The target is a hydrogenase maturation protease from Chloroflexota.

Target sequence: MKTLVLGLGNPILTDDGVGFAVVEQVKKRLDGGNVTVSQASVGGLSLLELVAGYDRVIIIDAIQTGVGQPGEIHHLSSEEFHGRLRAGSSHYVSLGTALEFGRQLGMDIPKEIVILAVEVGDVSTFGEELTPSVAAVVPKVVDLVLEELAT

Starting minibinder: MKKKKDKRWDELFESMEELSKDIYLLKKFLKLVIKNLDDLPEEVMEFFLEEAKEYLEYFEKNRDSMTEEQLKVVEKLTKGVSELFEEFYKDR

Modelled complex:
């Protein structure tokens, strides 16, 4: 099973770097195997290009639900996960829609998508450090990723 | 901050690499869409056309960062996307 562990976000916007932080720790704890660990600040067609050819993709990203507490962990479906069409775009599309586009074009789209979204409070302050509440849950998110990889 | 001026060359080269990748991606996906044109559902085509529009607007804003070869490719992509857009919305 060819698996991609993908941290999404922006590492210089405080809590928007949580996906990057998690996958850096996951990378240190891998014993090898058919697992690729990557970080990206992409959506839309770039994301399709990145995930094509993997059997399973595990995505870690920040989310602001408006009602959750910072550090809360959400398991999302691809239909619940939304991203911009490209950096700087005002248009949002579900990952599920983008994946269906890839399937209709005959691309080798992953059959298993796992999305771990971390509730965050600050994604607009310049900074490479996570807020304390978000930083505190990184080890738990790492454990969840490793549990997923063992399945 | 003063570090922003000190990093302008890194930002320029990163922008040029992003443009090159974005041109490649639009070209790749346009070819795939044309290859599958009769089989694509309406919402899938709408997704592509919105994505392509955003790419072309981005390319236009960044013309000064493109080579002559890149500009030629972008002009062909613009024509191809425009023709798809006209055809798709012709019957709407």

Every structure and effect we discuss is predicted, and none comes from a binding measurement.

## Trial 1: F47Y

We begin in the binder's second helix, where Phe47 lies against target Leu45, Val93, Thr97, Ala98 and Phe101. F47Y is computed to be favorable and gives us a new working design. Tyrosine trades target Leu45 for Leu85, while binder Asp22 gains a salt bridge to target Arg86 and binder Glu51 loses a hydrogen bond. The ring probably preserves the hydrophobic packing as the hydroxyl extends its reach.

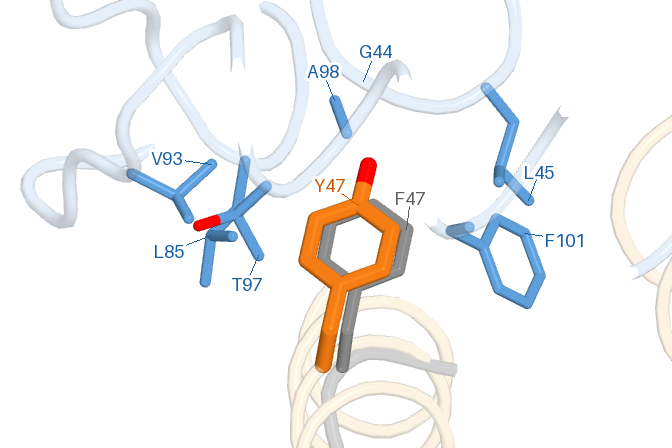
F47Y, with the old side chain gray, the new one orange, and target residues including Leu85, Val93 and Phe101 blue. Here and below, any dashes link polar atoms that lie close in one sampled model; some don't hold up in repeat predictions, and the text doesn't count them.

## Trial 2: D10K + V44S

Binder Asp10, in the first helix, has no lasting target contact, while Val44, in the second, touches target Phe101 and Gln104. Predicted binding is improved, and we keep both mutations. Lys10 also lacks a partner, and Ser44 retains only Phe101. These contacts don't explain the gain, and we cannot credit either mutation alone.

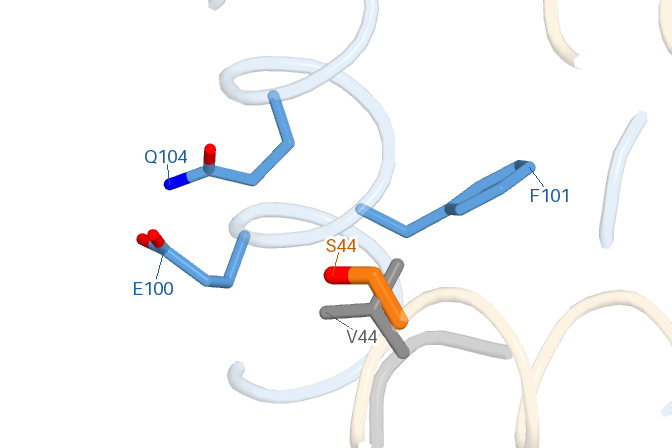
V44S beside target Glu100, Phe101 and Gln104.

## Trial 3: L25A + P41F

In the binder's first helix, Leu25 rests on target Ser46 and Glu49; in its loop, Pro41 meets target Gln104. The pair is strongly disfavored by the calculation, and we drop it. No reliable binding arrangement emerges. Alanine may leave a gap, or phenylalanine may disturb the loop.

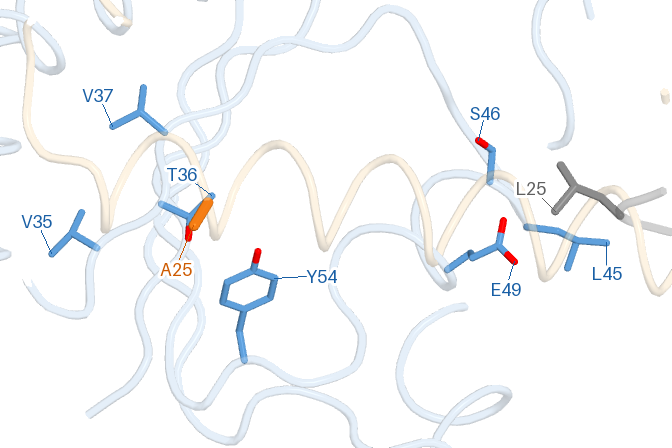
L25A, overlaid on the working design's pose, with target Leu45, Ser46 and Glu49.

## Trial 4: P41N + E43T

Binder Pro41, against target Gln104, now changes together with second-helix Glu43, which has no regular partner. This variant is predicted to bind better and becomes the working design. Asn41 makes a backbone hydrogen bond with Gln104, binder Ser44 also bonds to that glutamine, and Thr43 grazes target Thr97. Satisfying the glutamine's polar groups plausibly helps, though the two mutations are not separated.

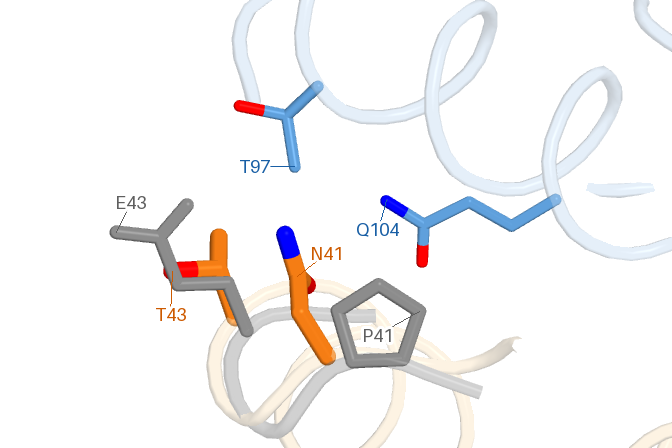
P41N + E43T with target Thr97 and Gln104.

## Trial 5: F29Q + S44L

Phe29, in the binder's first helix, sits among target Leu45, Leu48, Phe101, Leu105 and Met107. Binder Ser44 touches Phe101 and bonds to target Gln104. Predicted binding is sharply reduced, so we keep neither change. The binder can no longer be placed with confidence. A polar amide probably suits that oily patch poorly, but leucine also removes serine's hydroxyl and adds bulk.

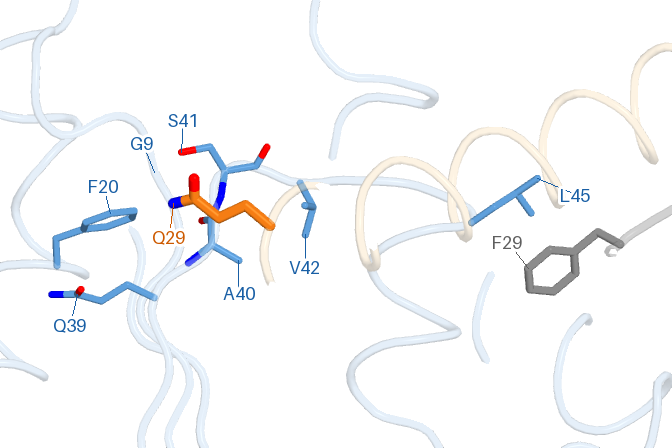
F29Q, overlaid on the working design's pose, with target residues including Phe20, Val42 and Leu45.

## Trial 6: Y58W

Further along the binder's second helix, Tyr58 leans on target Arg86. With Y58W, predicted binding is essentially unchanged, and tyrosine stays. Tryptophan meets the same arginine, suggesting that either flat ring will serve.

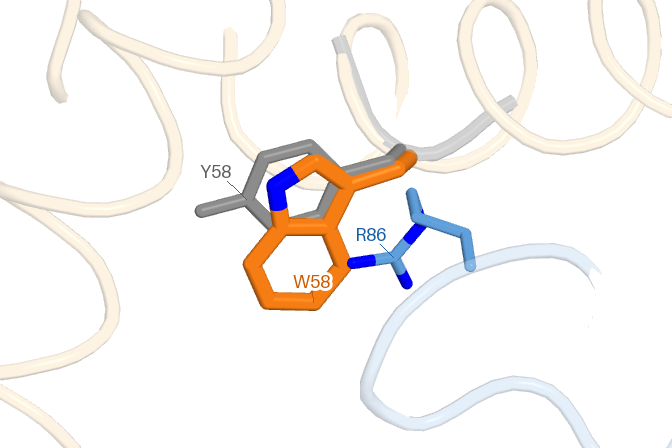
Y58W next to target Arg86.

## Trial 7: S44W + Y47I

Recall that binder Ser44 contacts target Phe101 and Gln104, while binder Tyr47 covers target Leu85, Val93, Thr97, Ala98 and Phe101. This pair is computed to be highly unfavorable and is set aside. Trp44 reaches target Thr97, Glu100 and Phe101 but gives up the Gln104 bond, and Ile47 holds only Val93 and Phe101. Binder Phe29 and Val33 also lose Phe101, so moving the bulk seems to upset packing in both helices.

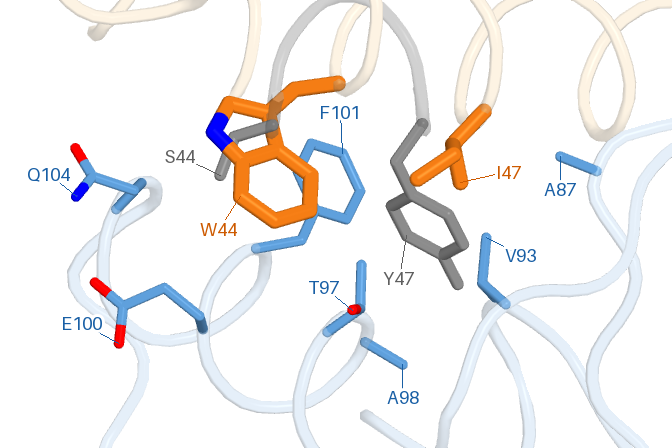
S44W + Y47I among target Val93, Thr97, Glu100, Phe101 and Gln104.

## Trial 8: Y47P

Now binder Tyr47 changes alone, on its patch around target Val93 and Phe101. Y47P is predicted to destabilize the complex severely, so tyrosine remains. There is no trustworthy pose to inspect, but proline removes the aromatic ring and probably distorts the helix too.

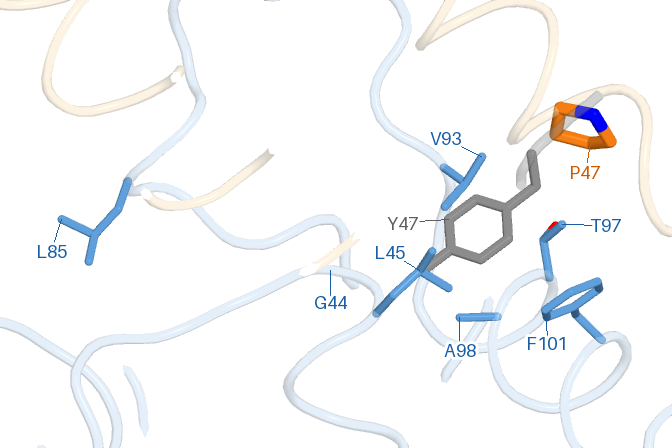
Y47P with target Leu85, Val93, Thr97 and Phe101.

## Trial 9: E50D

Glu50, in the binder's second helix, only brushes target Leu85. E50D is computed to be about neutral and is not adopted. Aspartate keeps the charge and the faint contact, so length seems to matter little here.

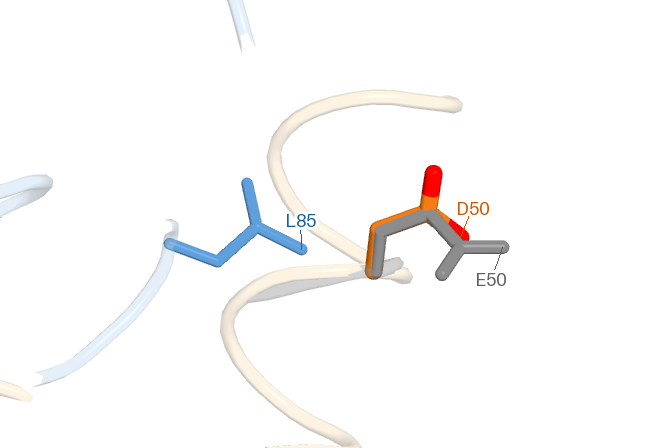
E50D near target Leu85.

## Trial 10: D39N + F48R

Binder Asp39 ends the first helix, just reaching target Gln104, and Phe48, in the second, presses on target Phe101. The variant is predicted to bind far worse, and we discard it. Its placement is uncertain. Putting a charge against a hydrophobic surface is a plausible cause, though D39N could contribute.

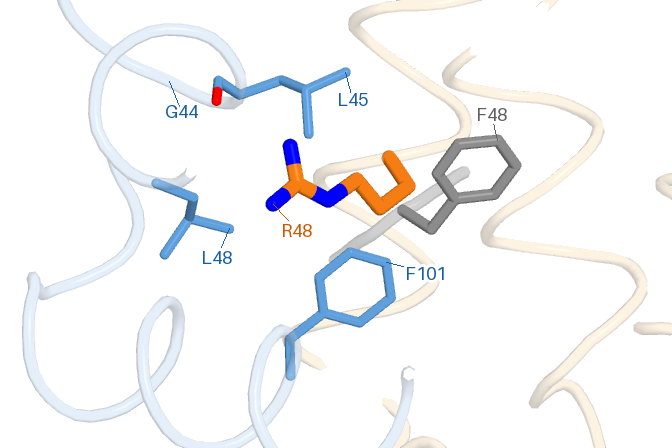
F48R with target Gly44, Leu45, Leu48 and Phe101.

## Trial 11: L25I + Y47W

We return to binder Leu25, on target Ser46 and Glu49, and binder Tyr47, on the patch spanning target Leu85 and Phe101. Predicted binding is reduced, and the working design stands. Both new side chains reach target Leu45, and Trp47 adds target Gly44 but leaves Leu85. Meanwhile, binder Glu54 loses its hydrogen bonds to target Ser89 and His91. The added packing may not repay those losses.

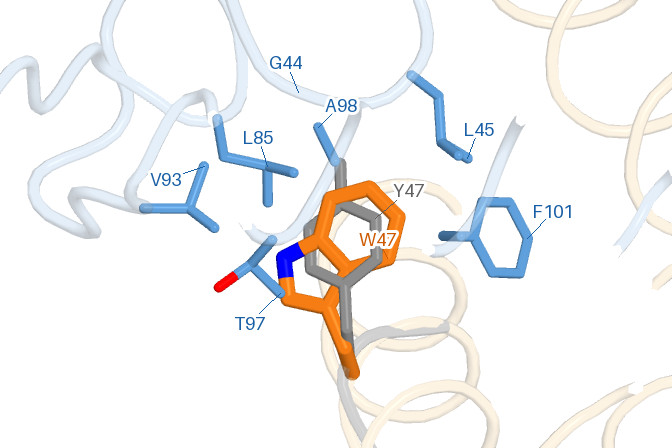
Y47W among target Gly44, Leu45, Leu85, Val93 and Phe101.

## Trial 12: L25I + Y55L

The same mutation beside target Ser46 and Glu49 now accompanies one at binder Tyr55, a second-helix residue lying on target Leu45 and Arg86. Predicted binding is about the same, and neither is kept. Ile25 again adds Leu45, Leu55 only skims its partners, and several binder contacts with target Leu85 disappear. Gains and losses may cancel. This also hints, without proof, that tryptophan is the liability in the previous trial.

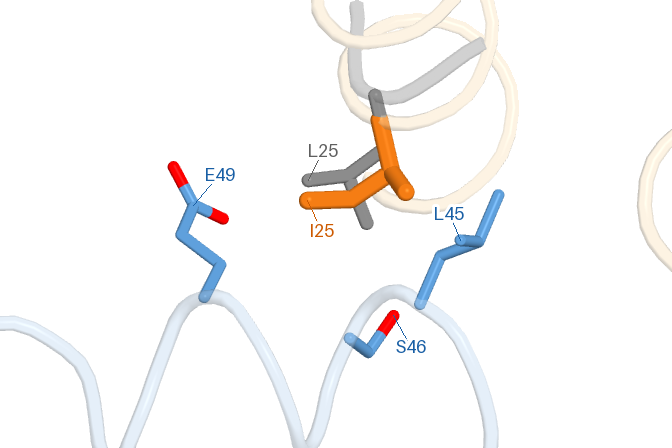
L25I beside target Leu45, Ser46 and Glu49.

## Trial 13: K28R

Lys28, in the binder's first helix, forms a salt bridge with target Glu49. K28R is neither favored nor disfavored by the calculation, so lysine stays. Arginine makes the same bridge, which probably explains the tie, although binder Asp22 loses its bridge to target Arg86.

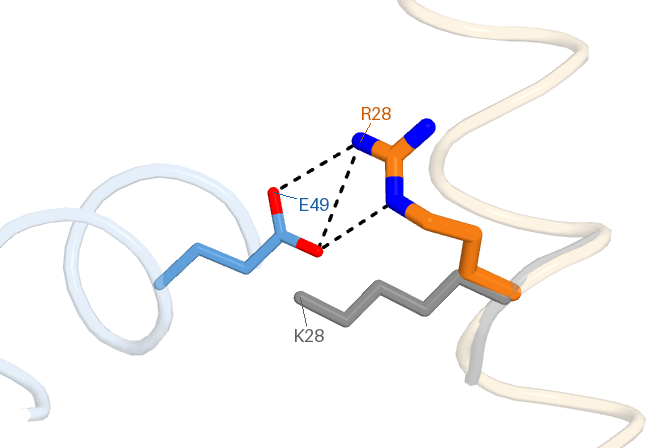
K28R with target Glu49.

## Trial 14: S44A + Y55L

Here we alter binder Ser44, at target Phe101 and Gln104, and binder Tyr55, at target Leu45 and Arg86. The computed effect is roughly neutral, and we keep the working design. Ala44 retains Phe101 without the hydrogen bond, and Leu55 retains Arg86. Binder Leu25 and Tyr47 pick up Leu45, perhaps compensating. Small size may therefore matter more than the hydroxyl at binder position 44.

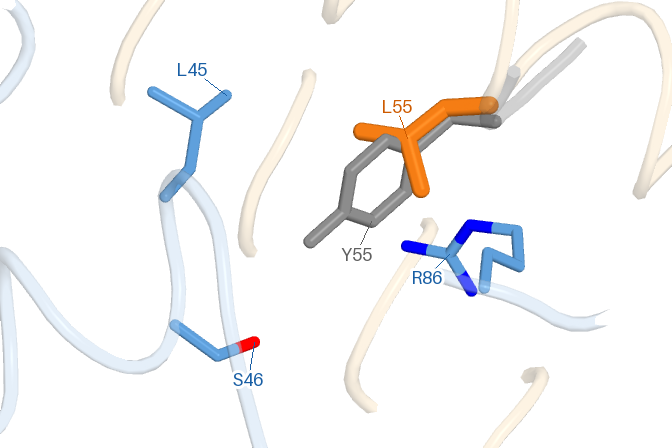
Y55L near target Leu45, Ser46 and Arg86.

## Trial 15: N41D

Back in the binder's loop, Asn41 has its backbone hydrogen bond with target Gln104. N41D leaves predicted binding practically unchanged and is not carried forward. Aspartate keeps that bond and adds another to the glutamine, perhaps gaining little because water competes for the same groups.

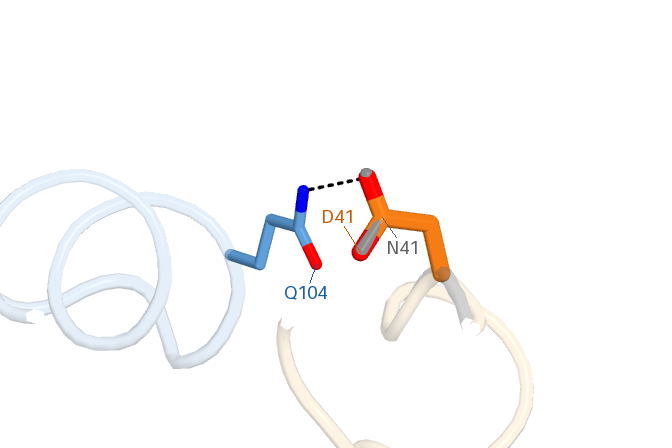
N41D beside target Gln104.

## Trial 16: K28N + L32K

In the binder's first helix, Lys28 pairs with target Glu49, and Leu32 touches target Leu105. The variant is predicted to bind about as well, and we move on without it. Asn28 loses the salt bridge, and binder Asp22 loses its own, suggesting that neither is essential. Lys32 still lies on Leu105, presumably using the hydrocarbon part of its side chain.

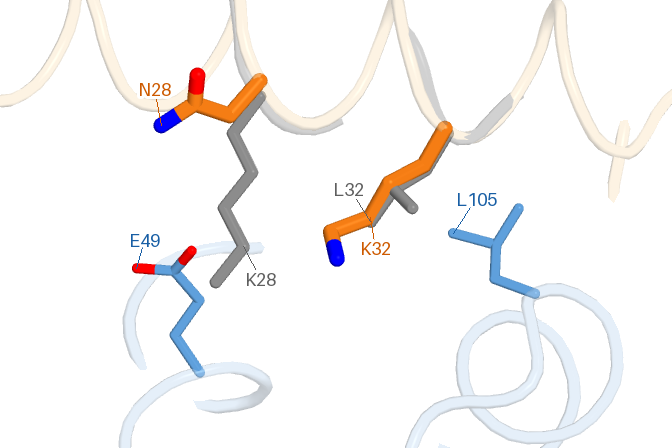
K28N + L32K with target Glu49 and Leu105.

## Trial 17: L32P + Y47M

Binder Leu32, on target Leu105, changes alongside binder Tyr47, on the patch around target Val93. The calculation strongly disfavors the pair, and neither is retained. Pro32 hardly reaches Leu105, binder Asn36 loses it, and Met47 keeps tyrosine's partners except target Leu85. A proline kink in the first helix and the missing ring could each contribute.

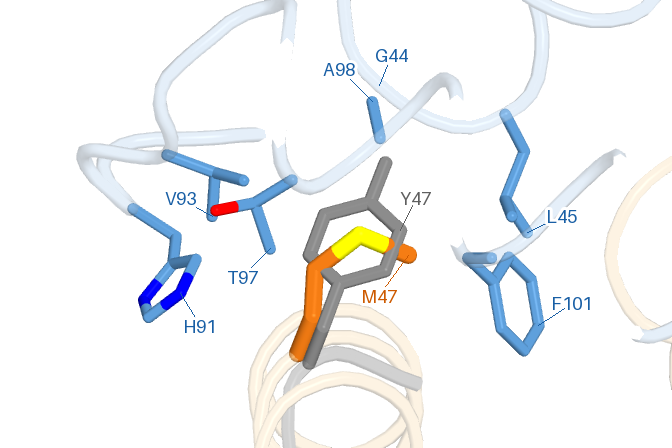
Y47M among target Val93, Thr97, Ala98 and Phe101.

## What this target wants

Our best design comes from trial 4 and carries D10K + P41N + E43T + V44S + F47Y. It is predicted to bind far better than the start, with a confidently modelled interface.

Final sequence: MKKKKDKRWKELFESMEELSKDIYLLKKFLKLVIKNLDDLNETSMEYFLEEAKEYLEYFEKNRDSMTEEQLKVVEKLTKGVSELFEEFYKDR

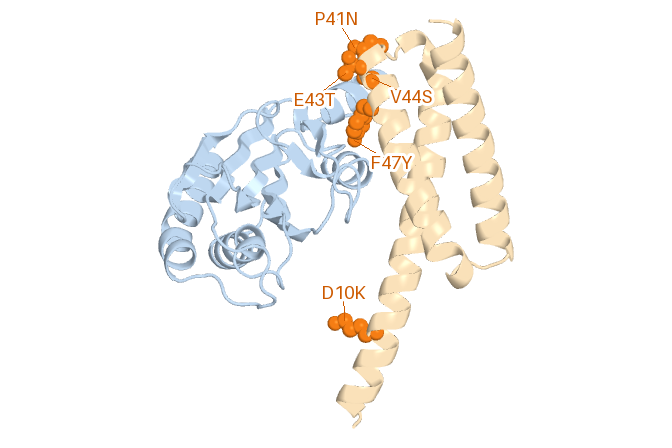
The final complex, with the target pale blue, the binder pale orange, and side chains that differ from the start as orange spheres.

So what should we take away? The predictions favor an aromatic core of binder Phe29, Tyr47 and Phe48 over the hydrophobic surface around target Leu45, Val93, Phe101 and Leu105. The case for Tyr47 is the most direct, while those for Phe29, Phe48 and a sizeable aliphatic residue at binder position 25 rest on paired mutations.

Around that core, they favor a small residue at binder position 44, and asparagine or aspartate at 41 to meet target Gln104. The rim appears more forgiving, with binder positions 28, 32, 50, 55 and 58 each accepting a substitution at little computed cost.

They disfavor variants that put polar or charged residues in place of the core phenylalanines, bulky residues at binder positions 41 or 44, or proline within either helix. At binder position 47, every variant that replaces tyrosine is predicted to bind worse, even the one offering a larger ring.